Target, the HTH HARE-type domain of the probable DNA-directed RNA polymerase subunit delta from Bacillus cereus: CSMIEVVHSVLGDKKQATTFNELVQEIAQVLGLSQEQVNAKIAQFYTDLNIDGRFINLGENRWGLRSW

Starting binder, an antibody Fv: VH: QVQLVQSGAEVKKPGASVKVSCKASGYTFTDYNIEWVRQAPRQGLEWMGEILTILDIFRLNQKFKDRVTMTRDTSTSTVYMELSSLRSEDTAVYYCARRNFKRGLDYWGQGTLVTVSS VL: DIVMTQTPLSLSVTPGQPASISCRSSQSLLYGSGYTLLYWYLHKPGQPPQLLIYEASNRASGVPDRFSGSGSGTDFTLKISRVEAEDVGVYYCMQTLQYPLTFGGGTKVEIK

Here is the predicted structure of the unmutated complex.
């Protein structure tokens, strides 16, 4: 299961701008990922997050939902 | 204003390495990836790779596997691209560019000519 | 890799006349939520490439309205309604949907 697939739910639950590092930590907990698994996925996750129109960088890599 | 300023032209012999710097200003450095694109004489634009400035990790065009490394220094807002084992076909103008994921490569450095000749 | 094929390789255009450049990708450039990750650049000698069009059809800031982009899926077109001397250079399409990022081969536009 990719990290991008759960971002909407994680941000929805937090209901506030979330730094990239916090987002990664929250998603890793949801998916039960080890640090090694996170390290292997994180570059693609960052790319996906930036490309996906549902998510927006609110500055300084603090992320939220475009729907907010 | 967003600006990318690259290091000056280089002349190298085959087998040497070159390290090109790209200093960014006018924006939050870690919000944007930096891409490296080159153009050899009478040829088109070629993407070399991308550094994720937030993570200090990079992706490469597989054509350059094992010959390119990219690093960044957040304290000086500078990225570096090092190309090793230079060949004459590496003679090109090398550009850094900021990647805006909506608008594409929106700001470009002035280019760095690297000439590889024996 | 996504192959980007531009036609024609070159154009010679009388000033004031229209020009049209085609770019075809080997697979769709549509990203899930409706974004088409296709970009157009102009590269003039002695200058870095300049972004003209982003997401297939949106003009970048400062780009004259005589430039327009259109297309979807795999077939894209850049049009210049009236070519001016300052439009001389090589035009490139580029995709950012997949790594590696790839450019078309370029279309050289000249006056006359």
């Amino acid at each position: 299961c990719s990290m991008i697939e759960v971002v909407h739910s994680v941000l929805g639950d937090k209901k506030q701008a979330t730094t990239f590092n916090e987002l990664v930590q929250e998603i890793a907990q949801v998916l039960g990922l080890s640090q090694e698994q996170v390290n292997a996925k994180i570059a693609q996750f960052y790319t996906d997050l930036n490309i996906d129109g549902r998510f927006i960088n609110l500055g300084e890599n603090r992320w939220g939902l475009r729907s907010w | 204003q967003v600006q990318l300023v690259q290091s000056g032209a280089e002349v190298k012999k085959p087998g040497a390495s070159v390290k090109v710097s790209c200093k960014a200003s006018g924006y939050t450095f870690t919000d944007y990836n930096i891409e490296w694109v080159r153009q050899a004489p009478r040829q088109g634009l070629e993407w070399m790779g991308e550094i994720l400035t937030i993570l200090d990790i990079f992706r490469l065009n597989q054509k350059f596997k094992d010959r390119v490394t990219m690093t960044r220094d957040t304290s000086t807002s500078t990225v570096y691209m090092e190309l090793s084992s230079l060949r004459s076909e590496d003679t090109a103008v090398y550009y850094c560019a900021r990647r805006n994921f909506k608008r594409g490569l929106d700001y470009w450095g002035q280019g760095t000519l690297v000439t590889v000749s024996s | 890799d996504i192959v980007m094929t531009q036609t024609p390789l070159s154009l010679s255009v009388t000033p004031g006349q229209p020009a049209s450049i085609s770019c075809r990708s080997s697979q769709s450039l549509l990203y899930g939520s409706g974004y088409t990750l296709l970009y157009w650049y102009l590269h003039k000698p002695g200058q870095p490439p300049q972004l003209l069009i982003y997401e297939a059809s949106n003009r970048a800031s400062g780009v004259p309205d005589r430039f327009s982009g259109s297309g979807s899926g795999t077939d894209f077109t850049l049009k210049i309604s009236r070519v001016e001397a300052e439009d001389v250079g090589v035009y490139y399409c580029m995709q950012t949907l997949q790594y590696p990022l790839t450019f078309g081969g370029g279309t050289k536009v000249e006056i006359k």

The site centres on a helical stretch of the target from I42 to D52. The antibody's heavy chain (HC) covers a largely hydrophobic patch formed by target F20, I42, A43 and Y46, while its light chain (LC) meets target T47 and I51 through G53. Binder residues are marked HC or LC and numbered sequentially along each chain.

All structures and binding effects are computed rather than measured, and they could be mistaken. Each mutant is compared with the working design, the best so far, and its substitutions are kept only where stated.

## Mutant 1

Does binding survive HC I54V/N100D intact?

Prediction: No, it weakens greatly. HC I54, in CDR-H2, rests against target F20, Y46 and N61, while HC N100, in CDR-H3, has no steady partner. The substitutions remove a carbon and add a negative charge, but the mutant cannot be placed reliably on the target, so contacts do not explain the loss.

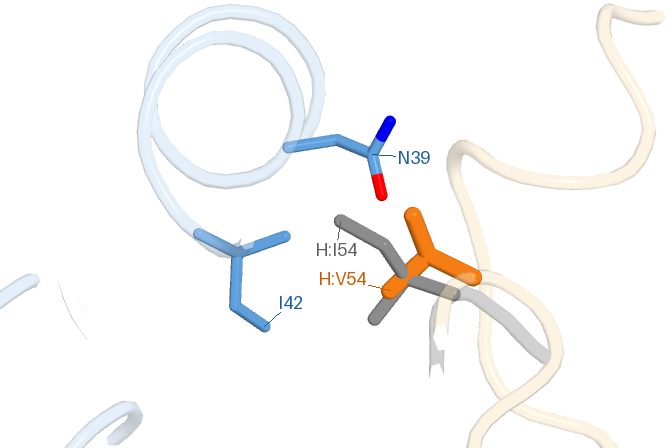
HC I54V near target N39 and I42, with the old binder laid onto the new pose, the old side chain gray, the new one orange and target residues blue. Dashes in these pictures mark polar contacts in a single prediction; the text counts only contacts that most of the models share.

## Mutant 2

With HC L55W/R59Y, does the binder become less sticky toward the target?

Prediction: No, it is about equally sticky. In CDR-H2, the larger HC W55 keeps leucine's contacts with target F20 and I42, reaches N21 and V24, and hydrogen-bonds to N39. HC Y59 trades arginine's bond to target Q44 for one to the N39 backbone and packs against A43. The gains may simply offset the loss.

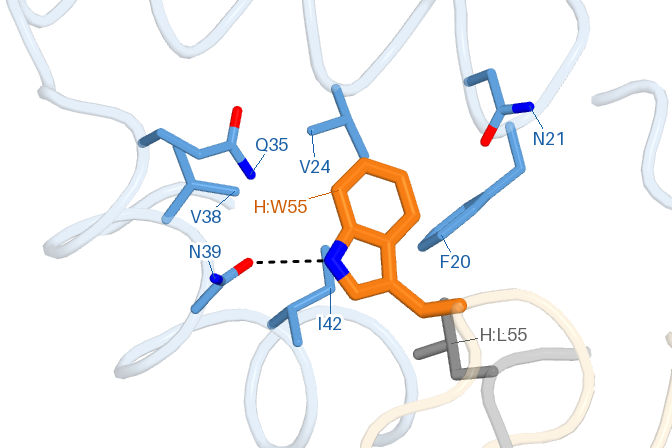
HC L55W with target F20, N21, V24, N39 and I42.

## Mutant 3

Is binding gained or reduced with HC N33A and LC Y35H/L101Y?

Prediction: Neither; it is essentially unchanged. In CDR-L1, LC H35 lies against target I51, whereas the tyrosine meets G53. HC A33 gives up only a faint contact with target Y46, and LC position 101 has no steady partner either way. Elsewhere, HC D31 loses a bond to target N61, and HC L52 leaves target Y46.

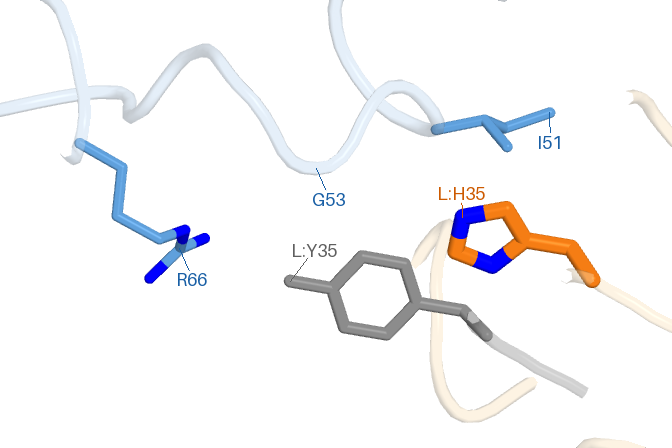
LC Y35H with target I51, G53 and R66.

## Mutant 4

If HC R59E and LC Y31N/Y99N were the only differences from the working design, would binding remain the same?

Prediction: No, it would decrease. Three hydrogen-bonding residues change together: HC R59 bonds to target Q44, LC Y31 to target D52, and LC Y99 to target T47. Reversing a charge and removing two packing rings could each cost something, but no dependable pose emerges to show which matters.

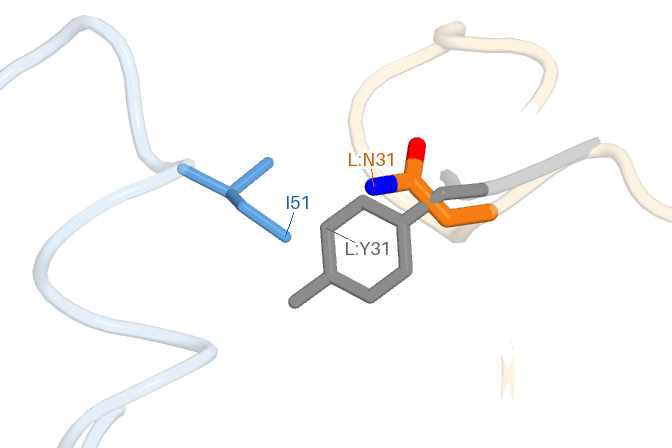
LC Y31N near target I51, with the old binder laid onto the new pose.

## Mutant 5

Does HC I54Y/I57T damage binding to the target?

Prediction: It doesn't; binding is about stable. HC Y54 keeps contact with target F20 and N61 and exchanges Y46 for packing and a hydrogen bond at N21. The smaller, more polar HC T57 only grazes target A43, which isoleucine covers, and HC D31 loses a bond to target N61.

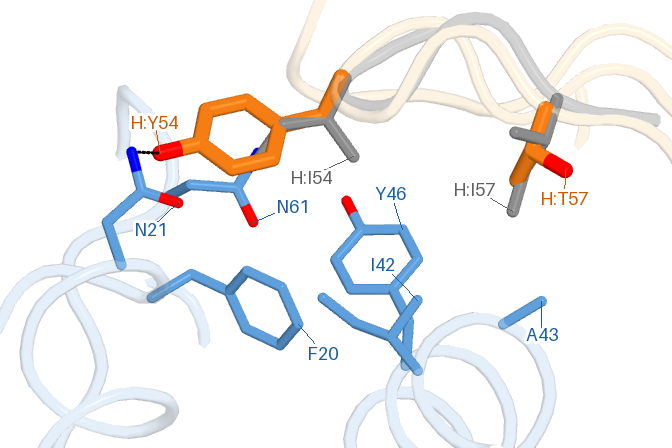
HC I54Y/I57T with target F20, N21, A43, Y46 and N61.

## Mutant 6

Does binding survive HC L52I and LC Y35R intact?

Prediction: Yes, and it improves greatly. HC I52 packs against target A43 and Y46, as leucine does. LC R35 replaces tyrosine's contact at target G53 with a hydrogen bond to the I51 backbone, where a long, flexible donor plausibly suits the carbonyl oxygen. HC T30 and HC D31 lose bonds to target N61, and HC L55 leaves target I42. Either substitution may contribute, and both enter the working design.

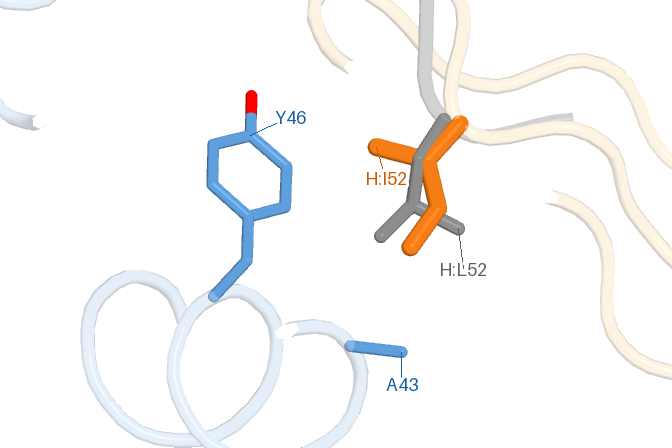
HC L52I with target A43 and Y46.

## Mutant 7

Does HC F58Y with LC R35Y make the binder less sticky?

Prediction: Yes, less sticky. Restoring LC Y35 gives up the bond to the target I51 backbone for the earlier packing on G53, and HC position 58 has no steady contact either way. This suggests that the arginine matters, although other contacts shift too, and HC K102 comes close to the like-charged target R66.

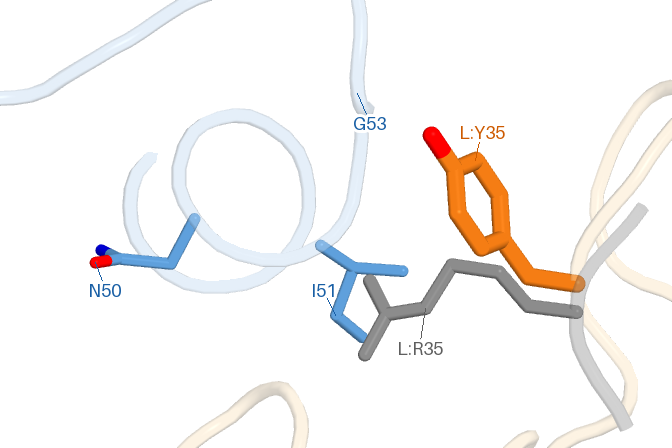
LC R35Y with target N50, I51 and G53.

## Mutant 8

Is binding gained or reduced with HC I54V/R99L and LC G32Y?

Prediction: Gained, slightly. Where glycine offers no side chain, LC Y32 packs against target D52 and hydrogen-bonds to it, and neighbouring LC Y31 gains a bond to target D48. HC V54 keeps the contacts with target Y46 and N61, while HC L99 drops a marginal one with target I51. Some packing on target Q44 and T47 is lost. All three substitutions are carried forward.

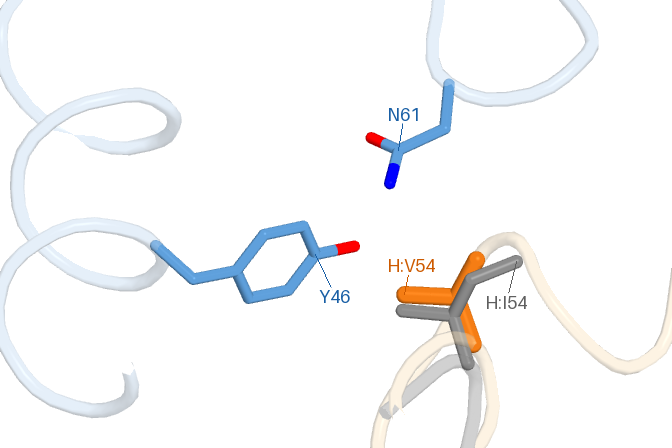
HC I54V with target Y46 and N61.

## Mutant 9

If HC L55I/R59I were the only change, would binding remain the same?

Prediction: No, it would fall sharply. HC I59 still touches target A43, but its hydrocarbon side chain cannot make arginine's hydrogen bonds to Q44 and T47, a likely cost. HC I55 keeps target F20 but shifts from Y46 to I42, and LC R35 loses its bond to the target I51 backbone.

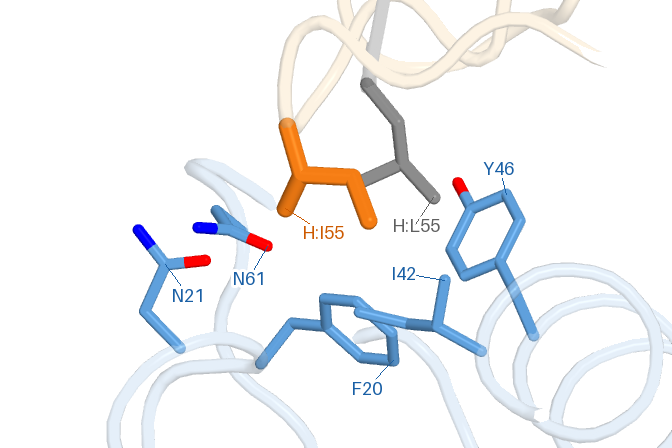
HC L55I with target F20, I42 and Y46.

## Mutant 10

Does HC V54S/L55W damage binding?

Prediction: It does; binding suffers badly. HC V54 and HC L55 together cover target F20, Y46 and N61. A small polar residue beside a bulky ring may fit this patch poorly, though the mutant's placement is too uncertain to tell. HC W55 is tolerated in mutant 2, so its surroundings seem to matter.

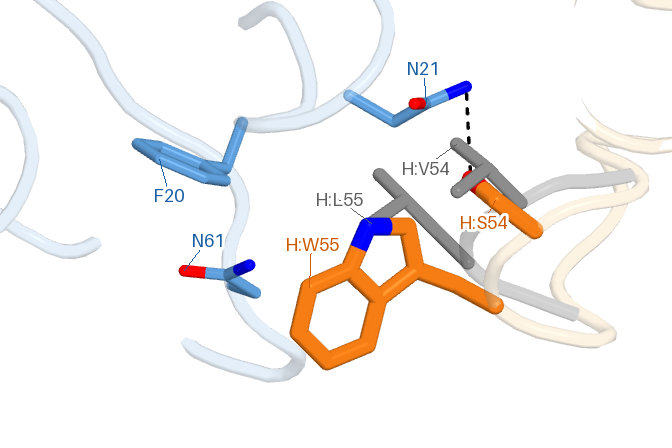
HC V54S/L55W near target F20, N21 and N61, with the old binder laid onto the new pose.

## Mutant 11

Does binding come through HC L55Y and LC Y31M intact?

Prediction: No, it weakens greatly. HC L55 sits against target F20 and Y46, where tyrosine adds bulk and polarity. LC Y31 packs on target I51 and bonds to D48 through a hydroxyl that methionine lacks. Both ends of the interface change, and without a trustworthy pose the cause stays open.

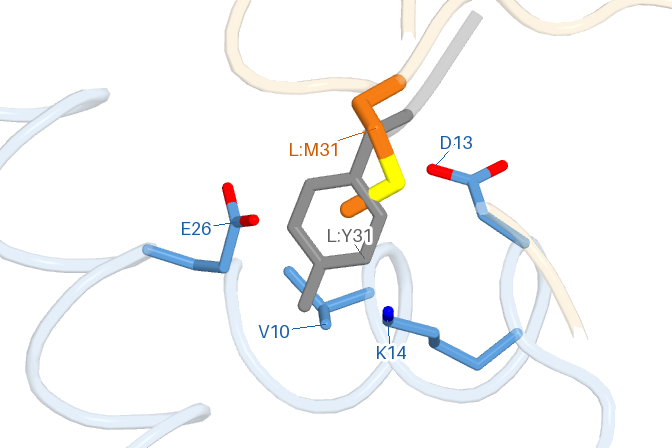
LC Y31M near target V10, D13, K14 and E26, with the old binder laid onto the new pose.

## Mutant 12

With LC R35K/Y99T, does the binder become less sticky?

Prediction: No, it is about as sticky. LC K35 preserves arginine's bond to the target I51 backbone, though not its packing, which suggests that either long, positive donor serves. LC Y99, in CDR-L3, by now only brushes target Q44 and T47, so threonine has little contact to lose.

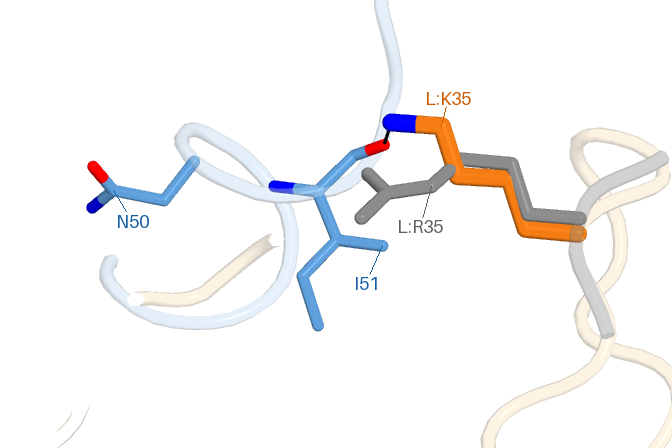
LC R35K with target N50 and I51.

## Mutant 13

Is binding gained or reduced with HC V54A/I57V and LC Y32S?

Prediction: Neither; it is about level. All three side chains shrink. HC A54 holds target Y46 but loses N61, HC V57 scarcely reaches target A43, and LC S32 lets go of target D52. LC Y31 also loses its bond to target D48. These contacts appear dispensable here.

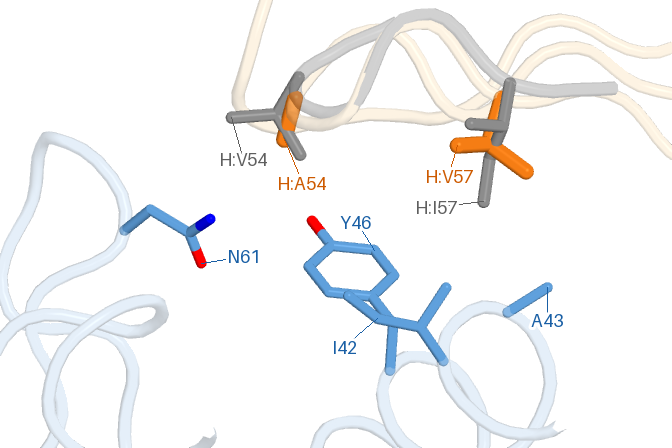
HC V54A/I57V with target I42, A43, Y46 and N61.

## Mutant 14

If HC N100D and LC S33N were the only differences, would binding remain the same?

Prediction: No, it would increase. LC S33 merely rests against target D52, whereas the longer LC N33 hydrogen-bonds to the backbone of target I51 and D52. Its amide is a plausible source of the gain, but HC D100, though without a steady contact, could act indirectly. HC R59 also adds a bond to the target A43 backbone.

Both substitutions join the working design. It now includes the pair that fares so poorly in mutant 1, a sign that effects depend on the surrounding sequence.

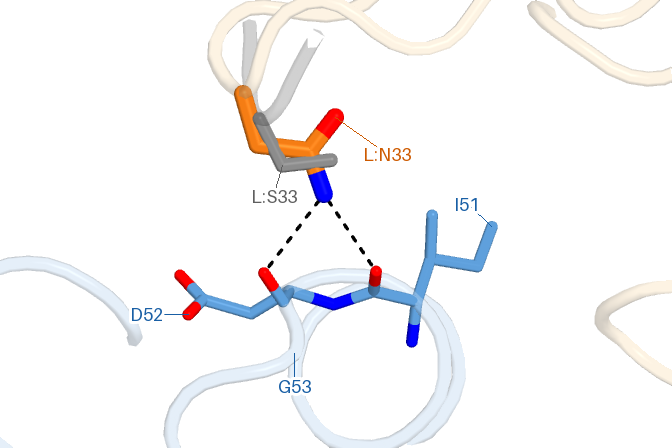
LC S33N with target I51, D52 and G53.

## Mutant 15

Does HC I57W with LC N33H damage binding?

Prediction: It does, severely. HC I57 lies against target A43, where tryptophan may be too large, and histidine replaces the LC N33 amide that bonds to the backbone of target I51 and D52. The mutant has no reliable pose, so both explanations are tentative.

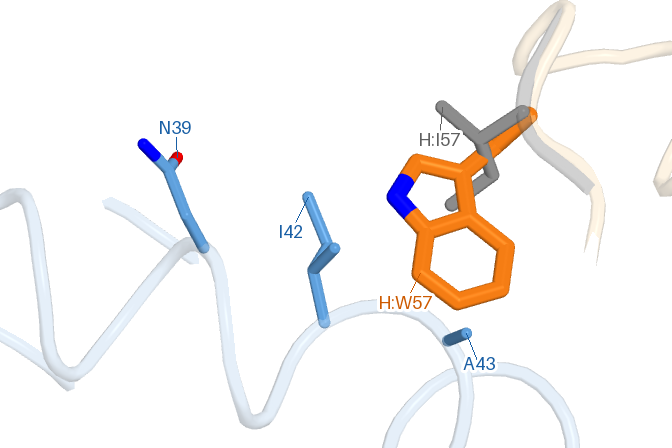
HC I57W with target N39, I42 and A43.

## Mutant 16

Does binding survive HC I57V and LC Y32S intact?

Prediction: Yes, essentially intact. HC V57 draws back from target A43, and HC R59 loses its backbone bond there. LC S32 gives up tyrosine's packing on target I4 and D52 and its bond to D52. As in mutant 13, both positions seem to accept smaller residues.

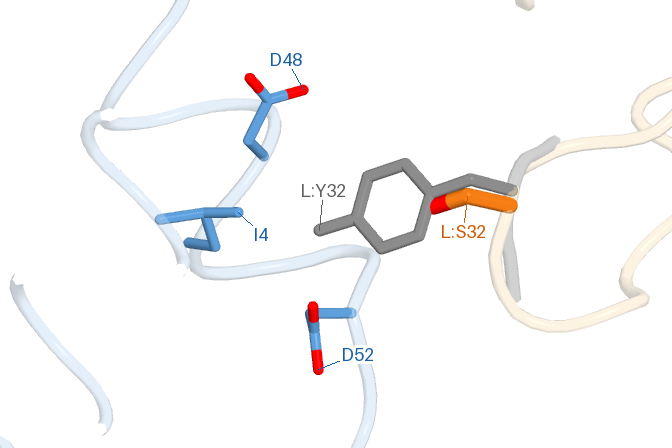
LC Y32S with target I4, D48 and D52.

## Mutant 17

With HC D56G and LC L30V, is the binder less sticky?

Prediction: No, it is about equally sticky. These positions lie within the contacting loops CDR-H2 and CDR-L1, but neither engages the target steadily before or after. That probably explains why losing a charge and a little bulk is tolerated.

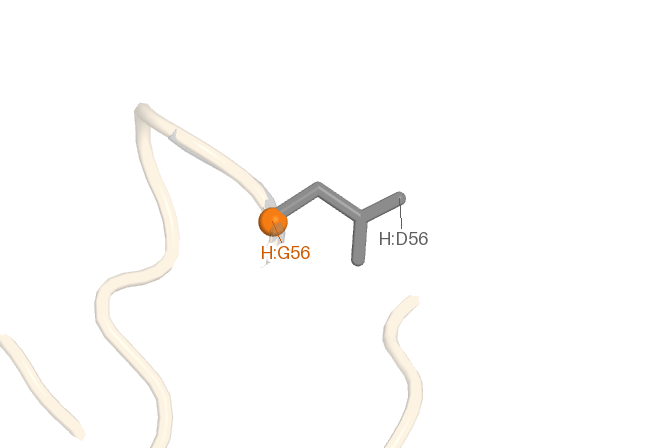
HC D56G, with no target residue close enough to be drawn.

## Mutant 18

Is binding gained or reduced with HC N33I and LC Y31R?

Prediction: Reduced, by a lot. HC N33, in CDR-H1, only skims target Y46, while LC Y31 packs on target I51 and bonds to D48. No firm pose is found, as with every replacement of LC Y31. This points to a need for its ring, although it is never changed alone.

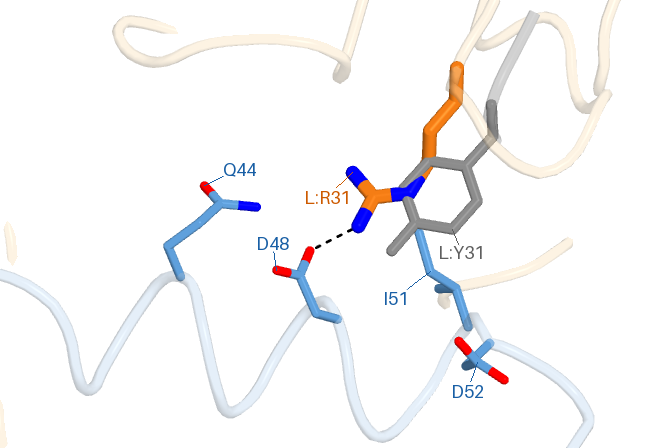
LC Y31R with target Q44, D48, I51 and D52.

## Mutant 19

If HC L55H/R59V and LC N33H were the only differences, would binding remain the same?

Prediction: No, it would drop steeply. The short HC V59 loses arginine's bonds to target Q44, T47 and the A43 backbone. HC H55 keeps target F20 and Y46 and adds a bond to N61. LC H33 bonds to target D52 and packs on D52 and R54, but loses the I51 backbone. The new contacts apparently cannot make up for those lost.

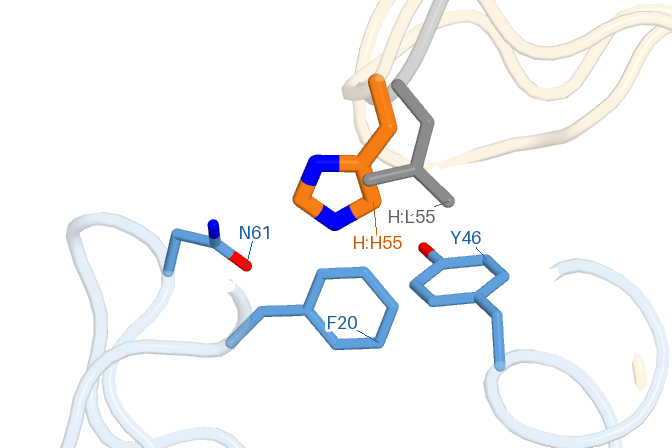
HC L55H with target F20, Y46 and N61.

## The resulting design

Which design comes out best?

Mutant 14 does, with far better predicted binding than the start and a confidently modelled interface. It carries HC L52I/I54V/R99L/N100D and LC G32Y/S33N/Y35R.

Its sequence: VH: QVQLVQSGAEVKKPGASVKVSCKASGYTFTDYNIEWVRQAPRQGLEWMGEIITVLDIFRLNQKFKDRVTMTRDTSTSTVYMELSSLRSEDTAVYYCARLDFKRGLDYWGQGTLVTVSS VL: DIVMTQTPLSLSVTPGQPASISCRSSQSLLYYNGRTLLYWYLHKPGQPPQLLIYEASNRASGVPDRFSGSGSGTDFTLKISRVEAEDVGVYYCMQTLQYPLTFGGGTKVEIK

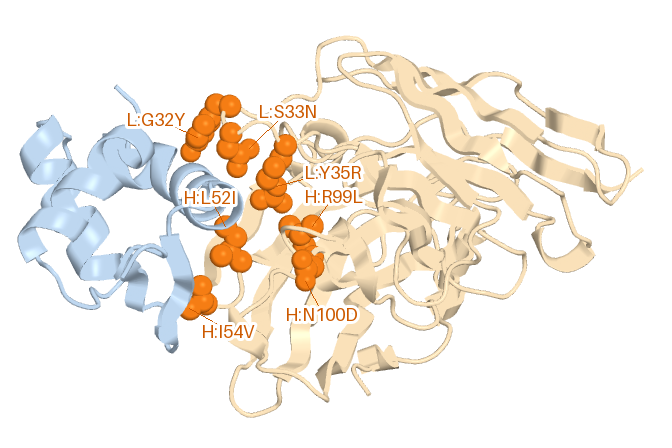
The whole final complex, with the target pale blue, the binder pale orange and side chains that differ from the start as orange spheres.

What does this target want from a binder?

Since substitutions always come in groups, each position's role is inferred. The predictions favor compact hydrophobic residues at HC 52, 54 and 55 over target F20, A43 and Y46, with a long hydrogen-bond donor, HC R59, reaching target Q44 and T47. HC F101 covers target Y46, T47, N50 and I51 but is never varied. At the end of the helix, they favor the LC Y31 ring against target I51 and donors to the target backbone: asparagine at LC 33, and arginine or lysine at LC 35.

Smaller residues are tolerated at HC 57 and LC 32, and extra contacts alone do not ensure a predicted gain. The predictions argue against replacing LC Y31, putting an aliphatic residue at HC 59 or histidine at LC 33, and pairing serine at HC 54 with tryptophan at HC 55.